# Reading an antibody interface on a TRAM domain protein

Our starting design is an antibody Fv that lies across the strands and loops of a TRAM domain-containing protein from unclassified Halobacteriales. Every structure and binding outcome you will meet here comes from calculation, and none from experiment.

The target: MSLTERGATNTADANTEAGAETYRVVDAMDETGRMTVRAADGTSYTVVGTADRRISERLTDRAPGATVRLELSPAPSGTGYVVGRVLPGGLPAL

The starting design: VH: EVQLLESGGGLVQPGGSLRLSCAASGFTFSDNAMSWVRQAPGKGLEWVSAISGREGTTYYADSVKGRFTISRDNSKNTLYLQMNSLRAEDTAVYYCAKDNWLYGAITFWGQGTLVTVSS VL: DIVMTQSPDSLAVSLGERATINCKSSQSLSYSSDGSNFVAWYQQKPGQPPKLLIYWNKRRASGVPDRFSGSGSGTDFTLTISSLQAEDVAVYYCQQDYNGRLTFGQGTKVEIK

A model of the two together, with the target as the first chain:
């Protein structure tokens, strides 16, 4: 009960930003709403949708090479990913 | 503290095989791309191979493609380089490198392990 | 692959004077017109692995003295040591990261004149 309830109700020790990842835009969002982003580890993700229209509007002007913080989840179709949130924040200095 | 420790170097005959290992600690291994970079004695740096963290997508320099295989075991925090059909020009110190695609840079280098290919 | 060509191959500079190292790429490294370049510079002293100095063309890594600076765009990049110190004697390498395939310049040895 306790561990499952804690995990199911919130991510108590992580802020929303800790649960998100930073990506580099590889292919900017096209007219169909698709884009490609890449994680620090080199893994590529094809975005095929967003949770709502405001998210798409925030992403359409991000050029290749730009960084974004996103929450991604697998698309219901089983192909590609949906952006659930766009978060503030940049990459830490090395 | 990030640590990368290479092992498995040594003397090998041309045409032989050798497997390098790199033990990683101090960071989330699966969240990082990893590379092998080599340096022949008295020469410059040459990128050899890279592997993505989660998908395990591999990349190779043309000079080693078809002969070398990069791999990783994320459960053991270990990077590998299987080197087959070794040639004299493969003689070098081989560095394990923590690679971050968002910075476009190698953020940490191991101490290296020497591979000598001679008859 | 993208070829990175450094010049000069070696450089002798008096203490306190400026050292300038050039790196030229075989194709443009800009992702956008604003010159978001993924060029890095490394310092390597004898018997040591390389150490990151500069990333994103111009950003110093933590702990790197401010006498080191990176500049340039497109195909032409420069590392400048504004006032050479004895501990700066090393070989310096430029590196590009286009599509995840790294290539390095051949290196520039910097010495005290």
């Amino acid at each position: 009960m306790s561990l499952t309830e804690r995990g199911a109700t919130n991510t108590a020790d992580a802020n929303t930003e800790a649960g998100a990842e930073t990506y580099r835009v590889v292919d900017a969002m096209d007219e169909t709403g698709r884009m490609t982003v890449r994680a620090a580890d080199g893994t590529s993700y094809t975005v095929v949708g967003t949770a709502d229209r405001r998210i798409s509007e925030r992403l359409t002007d991000r050029a290749p090479g730009a960084t974004v913080r996103l929450e991604l989840s697998p698309a219901p179709s089983g192909t590609g990913y949906v952006v659930g949130r766009v978060l503030p924040g940049g990459l830490p200095a090395l | 503290e990030v640590q990368l420790l290479e092992s498995g170097g040594g003397l090998v005959q041309p045409g032989g095989s050798l497997r390098l290992s790199c033990a990683a600690s101090g960071f989330t291994f699966s969240d990082n791309a990893m590379s092998w970079v080599r340096q022949a004695p008295g020469k410059g740096l040459e990128w050899v191979s890279a592997i993505s963290g989660r998908e395990g997508t591999t990349y190779y320099a043309d000079s080693v493609k078809g002969r070398f295989t990069i791999s990783r075991d994320n459960s053991k925090n270990t990077l590998y380089l299987q080197m087959n059909s070794l040639r004299a020009e493969d003689t070098a110190v081989y560095y394990c490198a923590k690679d971050n695609w968002l910075y476009g840079a190698i953020t940490f280098w191991g101490q290296g392990t020497l591979v000598t290919v001679s008859s | 692959d993208i070829v990175m060509t450094q010049s000069p191959d070696s450089l002798a500079v008096s203490l306190g004077e400026r050292a300038t190292i050039n790196c030229k790429s075989s194709q443009s490294l800009s992702y956008s017109s604003d010159g978001s370049n993924f060029v890095a510079w490394y310092q390597q002293k004898p018997g040591q692995p390389p150490k990151l100095l500069i990333y994103w063309n111009k950003r110093r890594a933590s702990g790197v003295p401010d006498r080191f600076s990176g500049s340039g765009s497109g195909t032409d990049f420069t590392l400048t040591i504004s006032s050479l110190q004895a501990e700066d004697v090393a070989v310096y390498y430029c590196q590009q990261d286009y599509n995840g395939r790294l290539t390095f310049g051949q290196g520039t040895k910097v010495e005290i004149k």

Numbering runs sequentially along each chain, rather than by an antibody scheme. Antibody residues carry VH or VL; all others are the target's.

CDR-H2 meets the turn around Asp41, where VH Arg54 forms salt bridges with Glu21 and Asp41. In CDR-H3, VH Trp101 lies against Arg38, and VH Leu102 nestles among residues 22 to 24, Ala39, Ala40 and Leu91. VH Tyr103, VL Tyr55 and VL Ser62 meet the tail ending at Leu94. Each variant is built on the best design so far, our baseline.

## VH asparagine 100 to tryptophan, VL serine 62 to phenylalanine

When these mutations enter the baseline, predicted binding weakens. VH Asn100 only grazes Ala40, while VL Ser62 makes a backbone hydrogen bond with Leu94. The variant cannot be placed reliably, so crowding by either new ring is only a guess.

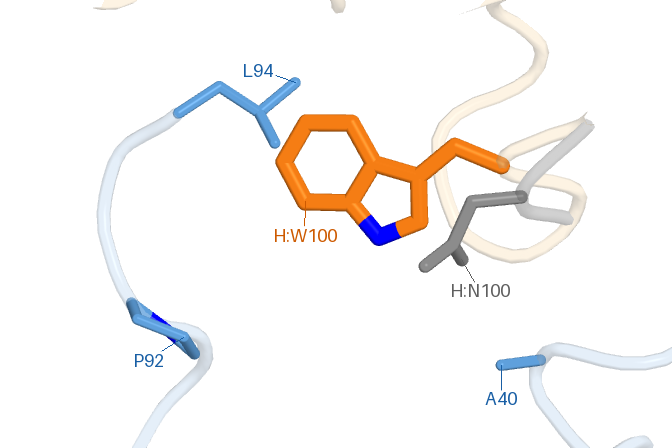
VH asparagine 100 to tryptophan, overlaid on the earlier pose near Ala40, Pro92 and Leu94, with the old side chain gray, the new orange and the target blue. Only one of the repeated predictions is pictured each time, with dashes for its possible hydrogen bonds; only those that persist from model to model count as bonds in the text.

## VH aspartate 31 to lysine, VH alanine 33 to leucine, VL tyrosine 31 to aspartate

The modelled interaction with the target benefits. VH Lys31 remains peripheral but replaces a negative charge near Asp41, and VH Leu33 offers that residue more surface. VL Asp31 gives up the tyrosine's contact with Pro64, while VH Arg54 gains a hydrogen bond to Tyr45. We cannot divide the credit, and all three go into the baseline.

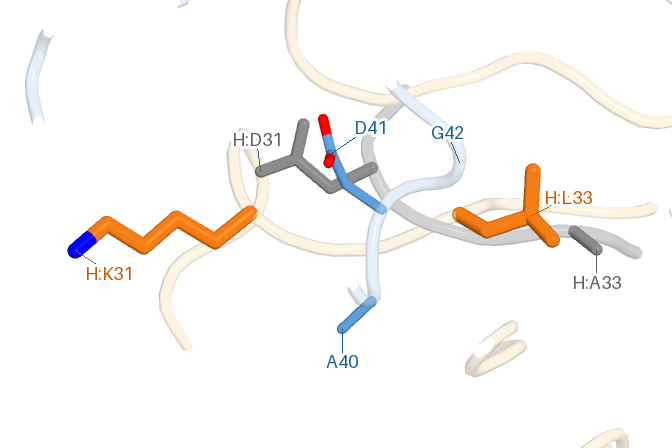
VH aspartate 31 to lysine and alanine 33 to leucine, beside Ala40, Asp41 and Gly42.

## VH leucine 33 to isoleucine, VL phenylalanine 38 to isoleucine

Our calculations find this pair about neutral toward complex formation. VH Ile33 touches Gly42 as well as Asp41, and VL Ile38 keeps the contact with Arg24. Both sites may tolerate different hydrophobic shapes, but we retain the baseline.

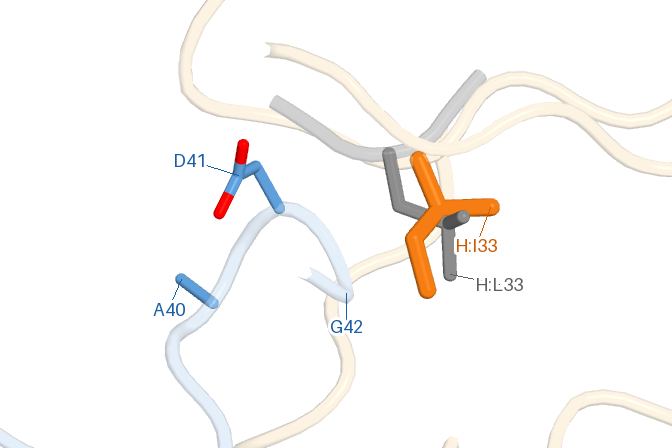
VH leucine 33 to isoleucine, beside Ala40, Asp41 and Gly42.

## VH arginine 54 to aspartate

This mutation is predicted to be unfavorable for binding. The salt bridges with Glu21 and Asp41 disappear, as does the hydrogen bond to Tyr45. The short aspartate reaches only Thr43, and its charge probably suits this acidic patch poorly.

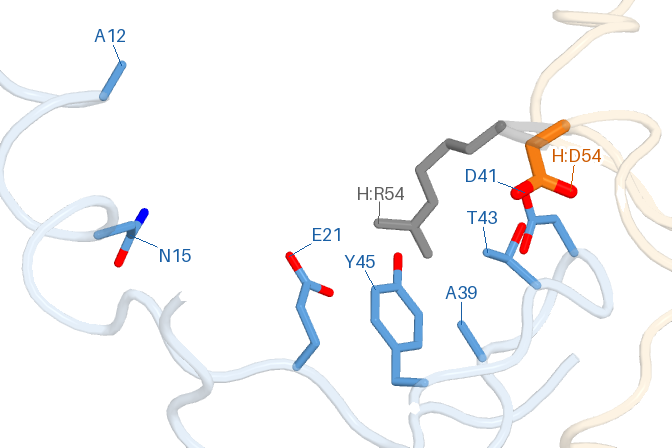
VH arginine 54 to aspartate, with Glu21, Asp41, Thr43 and Tyr45.

## VL tyrosine 55 to histidine

It would seem that histidine at this framework position leaves computed affinity lower. It still touches Leu94 but loses the tyrosine's hydrogen bond to that residue's backbone, presumably because it cannot reach as far.

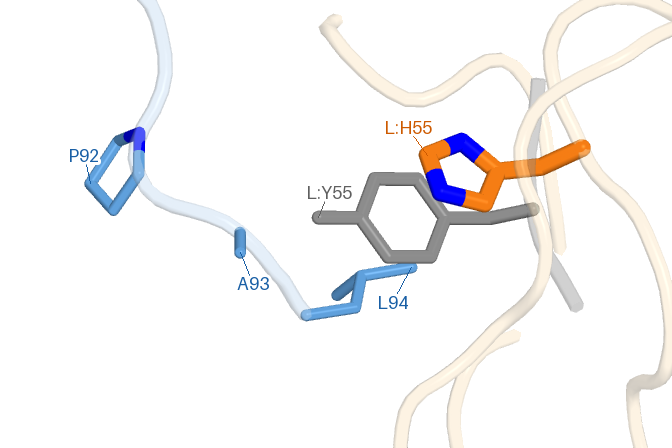
VL tyrosine 55 to histidine, beside Pro92, Ala93 and Leu94.

## VH serine 30 to alanine, VH glycine 53 to aspartate

With these mutations in the baseline, predicted binding is greatly weakened. VH Ser30 merely brushes Asp41, whereas VH Gly53 hydrogen bonds to it through the backbone. No dependable pose emerges. An acid crowded against Asp41 is a plausible cause, though neither mutation is tested alone.

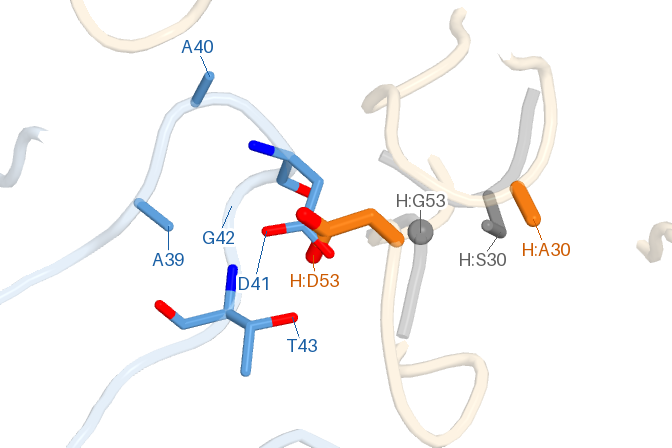
VH glycine 53 to aspartate and serine 30 to alanine, overlaid on the earlier pose by Ala40, Asp41 and Gly42.

## VH lysine 31 to serine, VH tyrosine 103 to leucine

The computed interaction suffers. VH Lys31 has little contact to lose, but VH Tyr103 rests against Leu91 and Leu94 and hydrogen bonds to the Pro92 backbone. Leucine's side chain cannot make that bond, although the pose is too uncertain to show what happens.

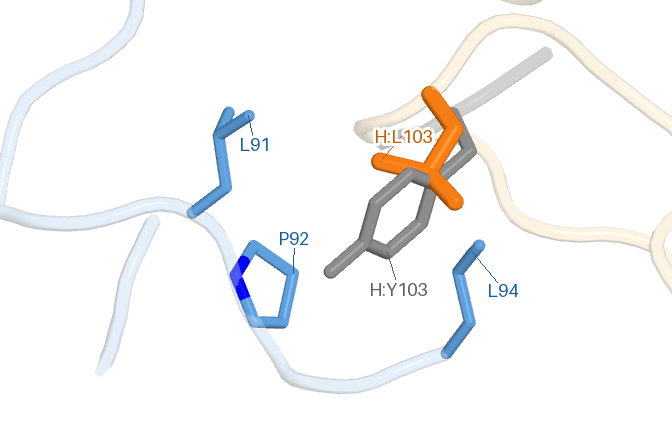
VH tyrosine 103 to leucine, near Leu91, Pro92 and Leu94.

## VH tyrosine 103 to tryptophan

Our calculations indicate that tryptophan strongly disfavors complex formation. Again we get no trustworthy pose. The larger ring lacks the hydroxyl and may fit poorly between Leu91 and Leu94, so being aromatic is apparently not enough.

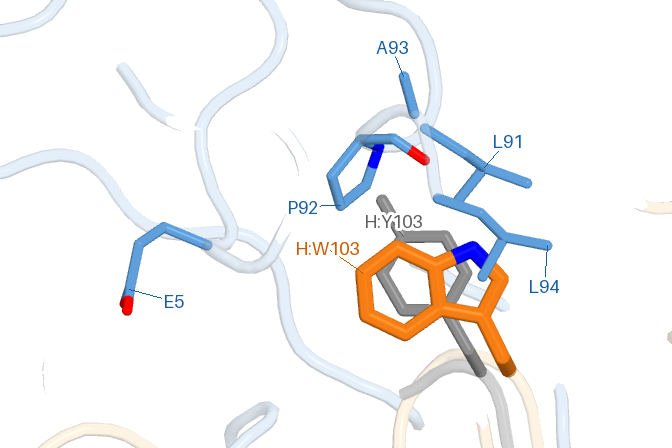
VH tyrosine 103 to tryptophan, near Leu91, Pro92 and Leu94.

## VH tyrosine 103 to leucine

On its own, this mutation is predicted to be highly unfavorable for binding. The placement is again unresolved, but losing the tyrosine's ring and its bond to Pro92 seems sufficient to do harm. Why the version with VH Ser31 fares less badly, the contacts don't say.

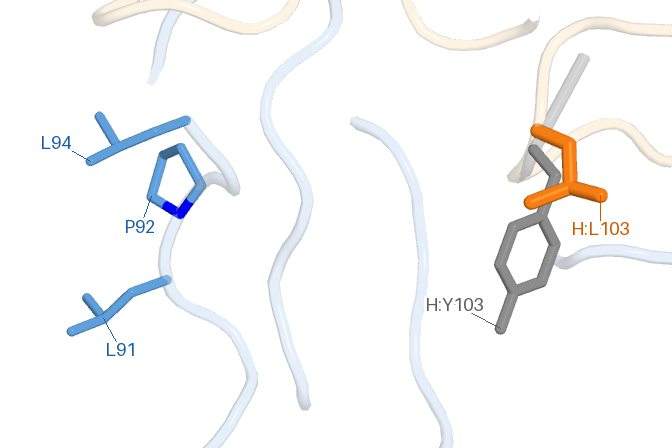
VH tyrosine 103 to leucine, with Leu91, Pro92 and Leu94.

## VH tryptophan 101 to phenylalanine

Phenylalanine appears to leave predicted affinity much higher, and it joins the baseline. Like tryptophan, it lies against Arg24, Val26, Arg38 and Ala40, with backbone hydrogen bonds to Arg24 and Ala40. VL Tyr98 gains a backbone hydrogen bond to Arg24, while VH Gly53 loses one to Asp41. The smaller ring may fit more comfortably, but these contacts hardly explain so large a gain.

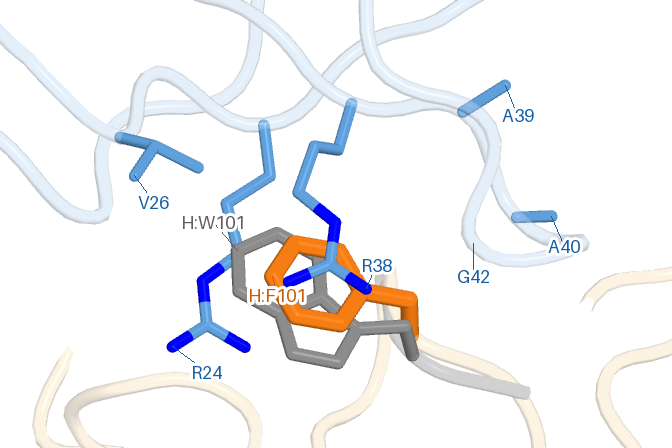
VH tryptophan 101 to phenylalanine, among Arg24, Val26, Arg38 and Ala40.

## VH arginine 54 to threonine, VH glutamate 55 to arginine

When we introduce this pair, modelled binding weakens sharply. VH Thr54 hydrogen bonds to Asp41 but cannot replace the salt bridges. VH Arg55 stays against Thr43 and adds hydrogen bonds to Tyr81 and the Ser44 backbone. A positive charge one position along seems no substitute for one reaching Glu21 and Asp41.

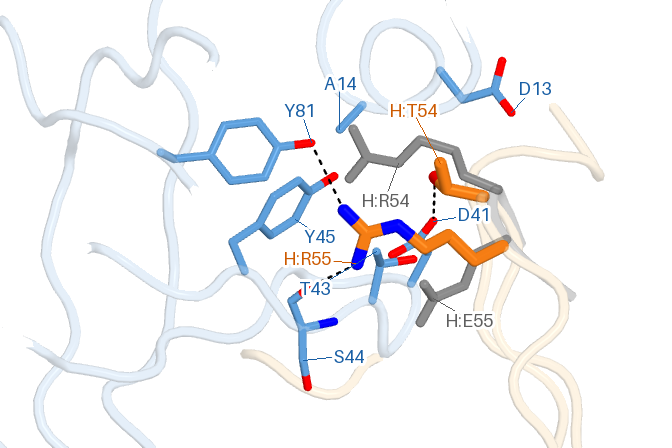
VH arginine 54 to threonine and glutamate 55 to arginine, with Asp41, Thr43, Ser44 and Tyr81.

## VH asparagine 100 to leucine, VH tyrosine 103 to phenylalanine, VL tyrosine 98 to aspartate

The predicted interaction with this variant suffers. VH Leu100 trades Ala40 for Leu94, and VH Phe103 stays against the tail without the hydrogen bond to Pro92. VL Asp98 loses the backbone bond to Arg24, and VH Phe101 slips off Val26 and Ala40. Any of the three could be responsible.

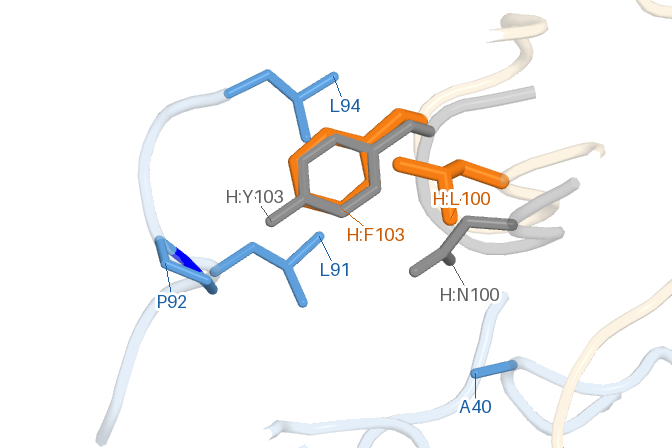
VH asparagine 100 to leucine and tyrosine 103 to phenylalanine, with Ala40, Leu91, Pro92 and Leu94.

## VH lysine 31 to aspartate, VH tyrosine 103 to methionine

In our calculations, this pair strongly disfavors complex formation. VH position 31 stays at the fringe of Asp41, now with a like charge. Flexible VH Met103 finds no lasting contact, and VH Thr107 and VL Tyr55 lose interactions with Leu94. The tyrosine may help hold the tail for its neighbors, though the charge reversal could also contribute.

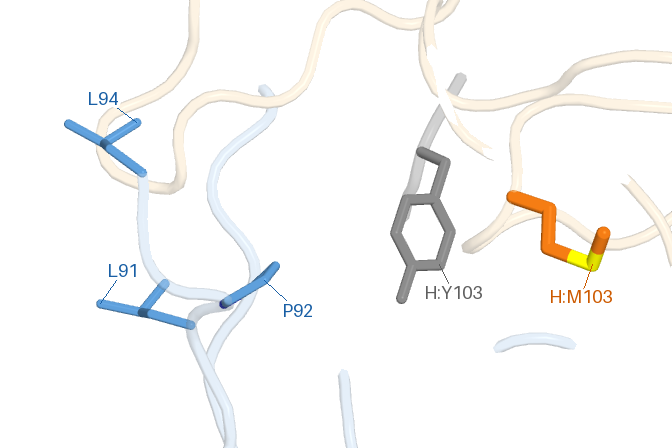
VH tyrosine 103 to methionine, near Leu91, Pro92 and Leu94.

## VH phenylalanine 101 to glutamate

Glutamate is computed to be very unfavorable for binding. It keeps the backbone bonds and even forms salt bridges with Arg24 and Arg38. But the Val26 contact goes, along with the bond from VL Tyr98 to Arg24. This site seems to prefer a ring against Val26 and the arginines over an opposite charge.

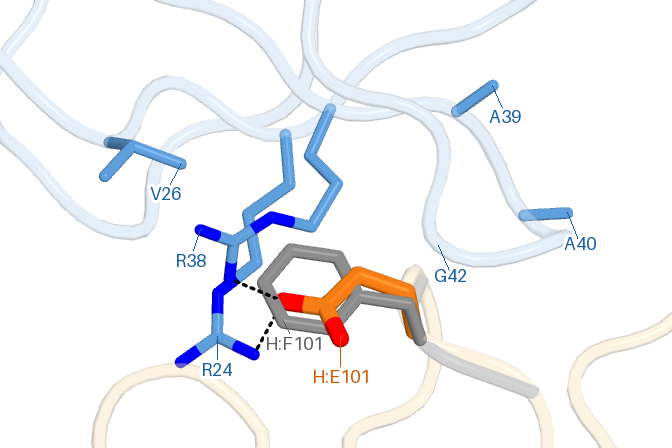
VH phenylalanine 101 to glutamate, among Arg24, Val26 and Arg38.

## VL tyrosine 98 to glutamate, VL glycine 100 to leucine

These CDR-L3 mutations seem to leave modelled affinity higher, and both enter the baseline. VL Glu98 preserves the backbone bond to Arg24. Where glycine scarcely reaches Arg38, VL Leu100 settles against it and Gly42. VL Asn99 and VL Ser33 gain hydrogen bonds to Arg38 and Thr67 respectively, although VL Asp97 loses a salt bridge with Arg24. The added packing may help, but neither mutation is isolated.

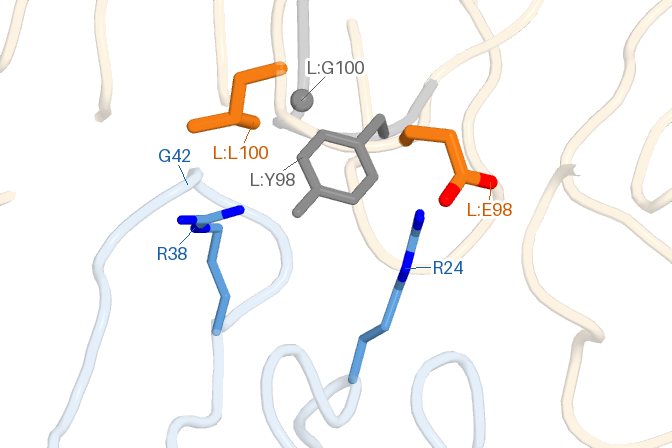
VL tyrosine 98 to glutamate and glycine 100 to leucine, with Arg24, Arg38 and Gly42.

## VH tyrosine 103 to leucine

When leucine is introduced into this baseline, predicted binding weakens. It touches Pro92 but gives up the hydrogen bond and the contacts with Leu91 and Leu94. VH Leu102 and VH Thr107 also let go of the tail, again suggesting that the tyrosine organizes this corner.

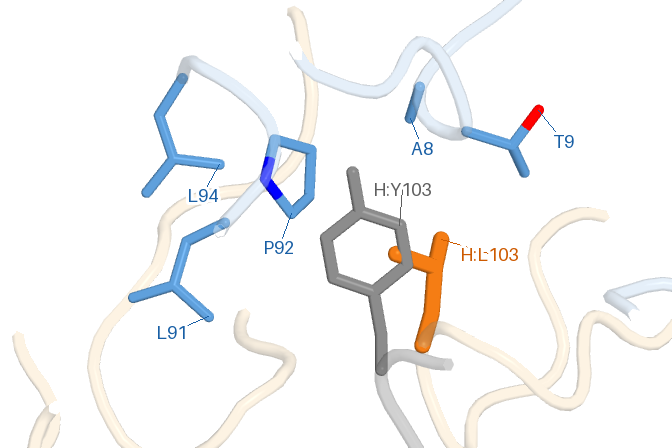
VH tyrosine 103 to leucine, beside Leu91, Pro92 and Leu94.

## What this target wants

The best design overall is our last baseline: VH: EVQLLESGGGLVQPGGSLRLSCAASGFTFSKNLMSWVRQAPGKGLEWVSAISGREGTTYYADSVKGRFTISRDNSKNTLYLQMNSLRAEDTAVYYCAKDNFLYGAITFWGQGTLVTVSS VL: DIVMTQSPDSLAVSLGERATINCKSSQSLSDSSDGSNFVAWYQQKPGQPPKLLIYWNKRRASGVPDRFSGSGSGTDFTLTISSLQAEDVAVYYCQQDENLRLTFGQGTKVEIK

It carries VH Lys31, VH Leu33, VH Phe101, VL Asp31, VL Glu98 and VL Leu100. Its interface is confidently modelled, now with a salt bridge from VH Lys31 to Asp13, and its predicted binding is far better than the start's.

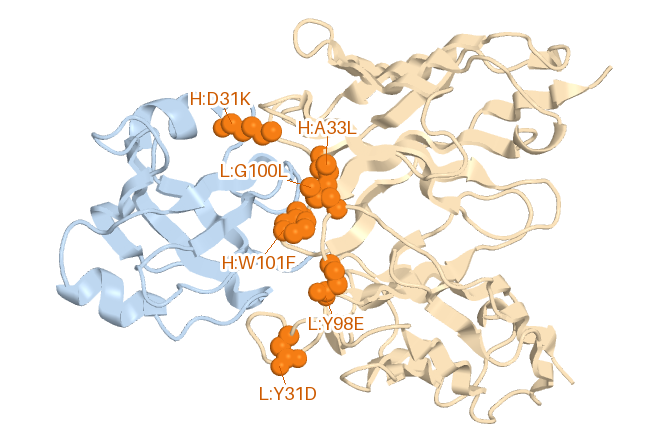
The final complex, with the target pale blue, the binder pale orange and side chains that differ from the start as orange spheres.

The predictions favor three anchors. The acidic patch at Glu21 and Asp41 wants the long, positive VH Arg54, next to an undisturbed VH Gly53. The surface around Arg24, Val26 and Arg38 wants a compact aromatic ring, VH Phe101, with VH Leu102 beside it and perhaps hydrophobic support from VL Leu100. The tail wants tyrosines at VH 103 and VL 55, which combine packing with hydrogen bonds to its backbone.

They argue against acids at VH 54 or VH 101, probably also at VH 53, and against every replacement tried for VH Tyr103. On this target, a new salt bridge need not repay the packing it displaces.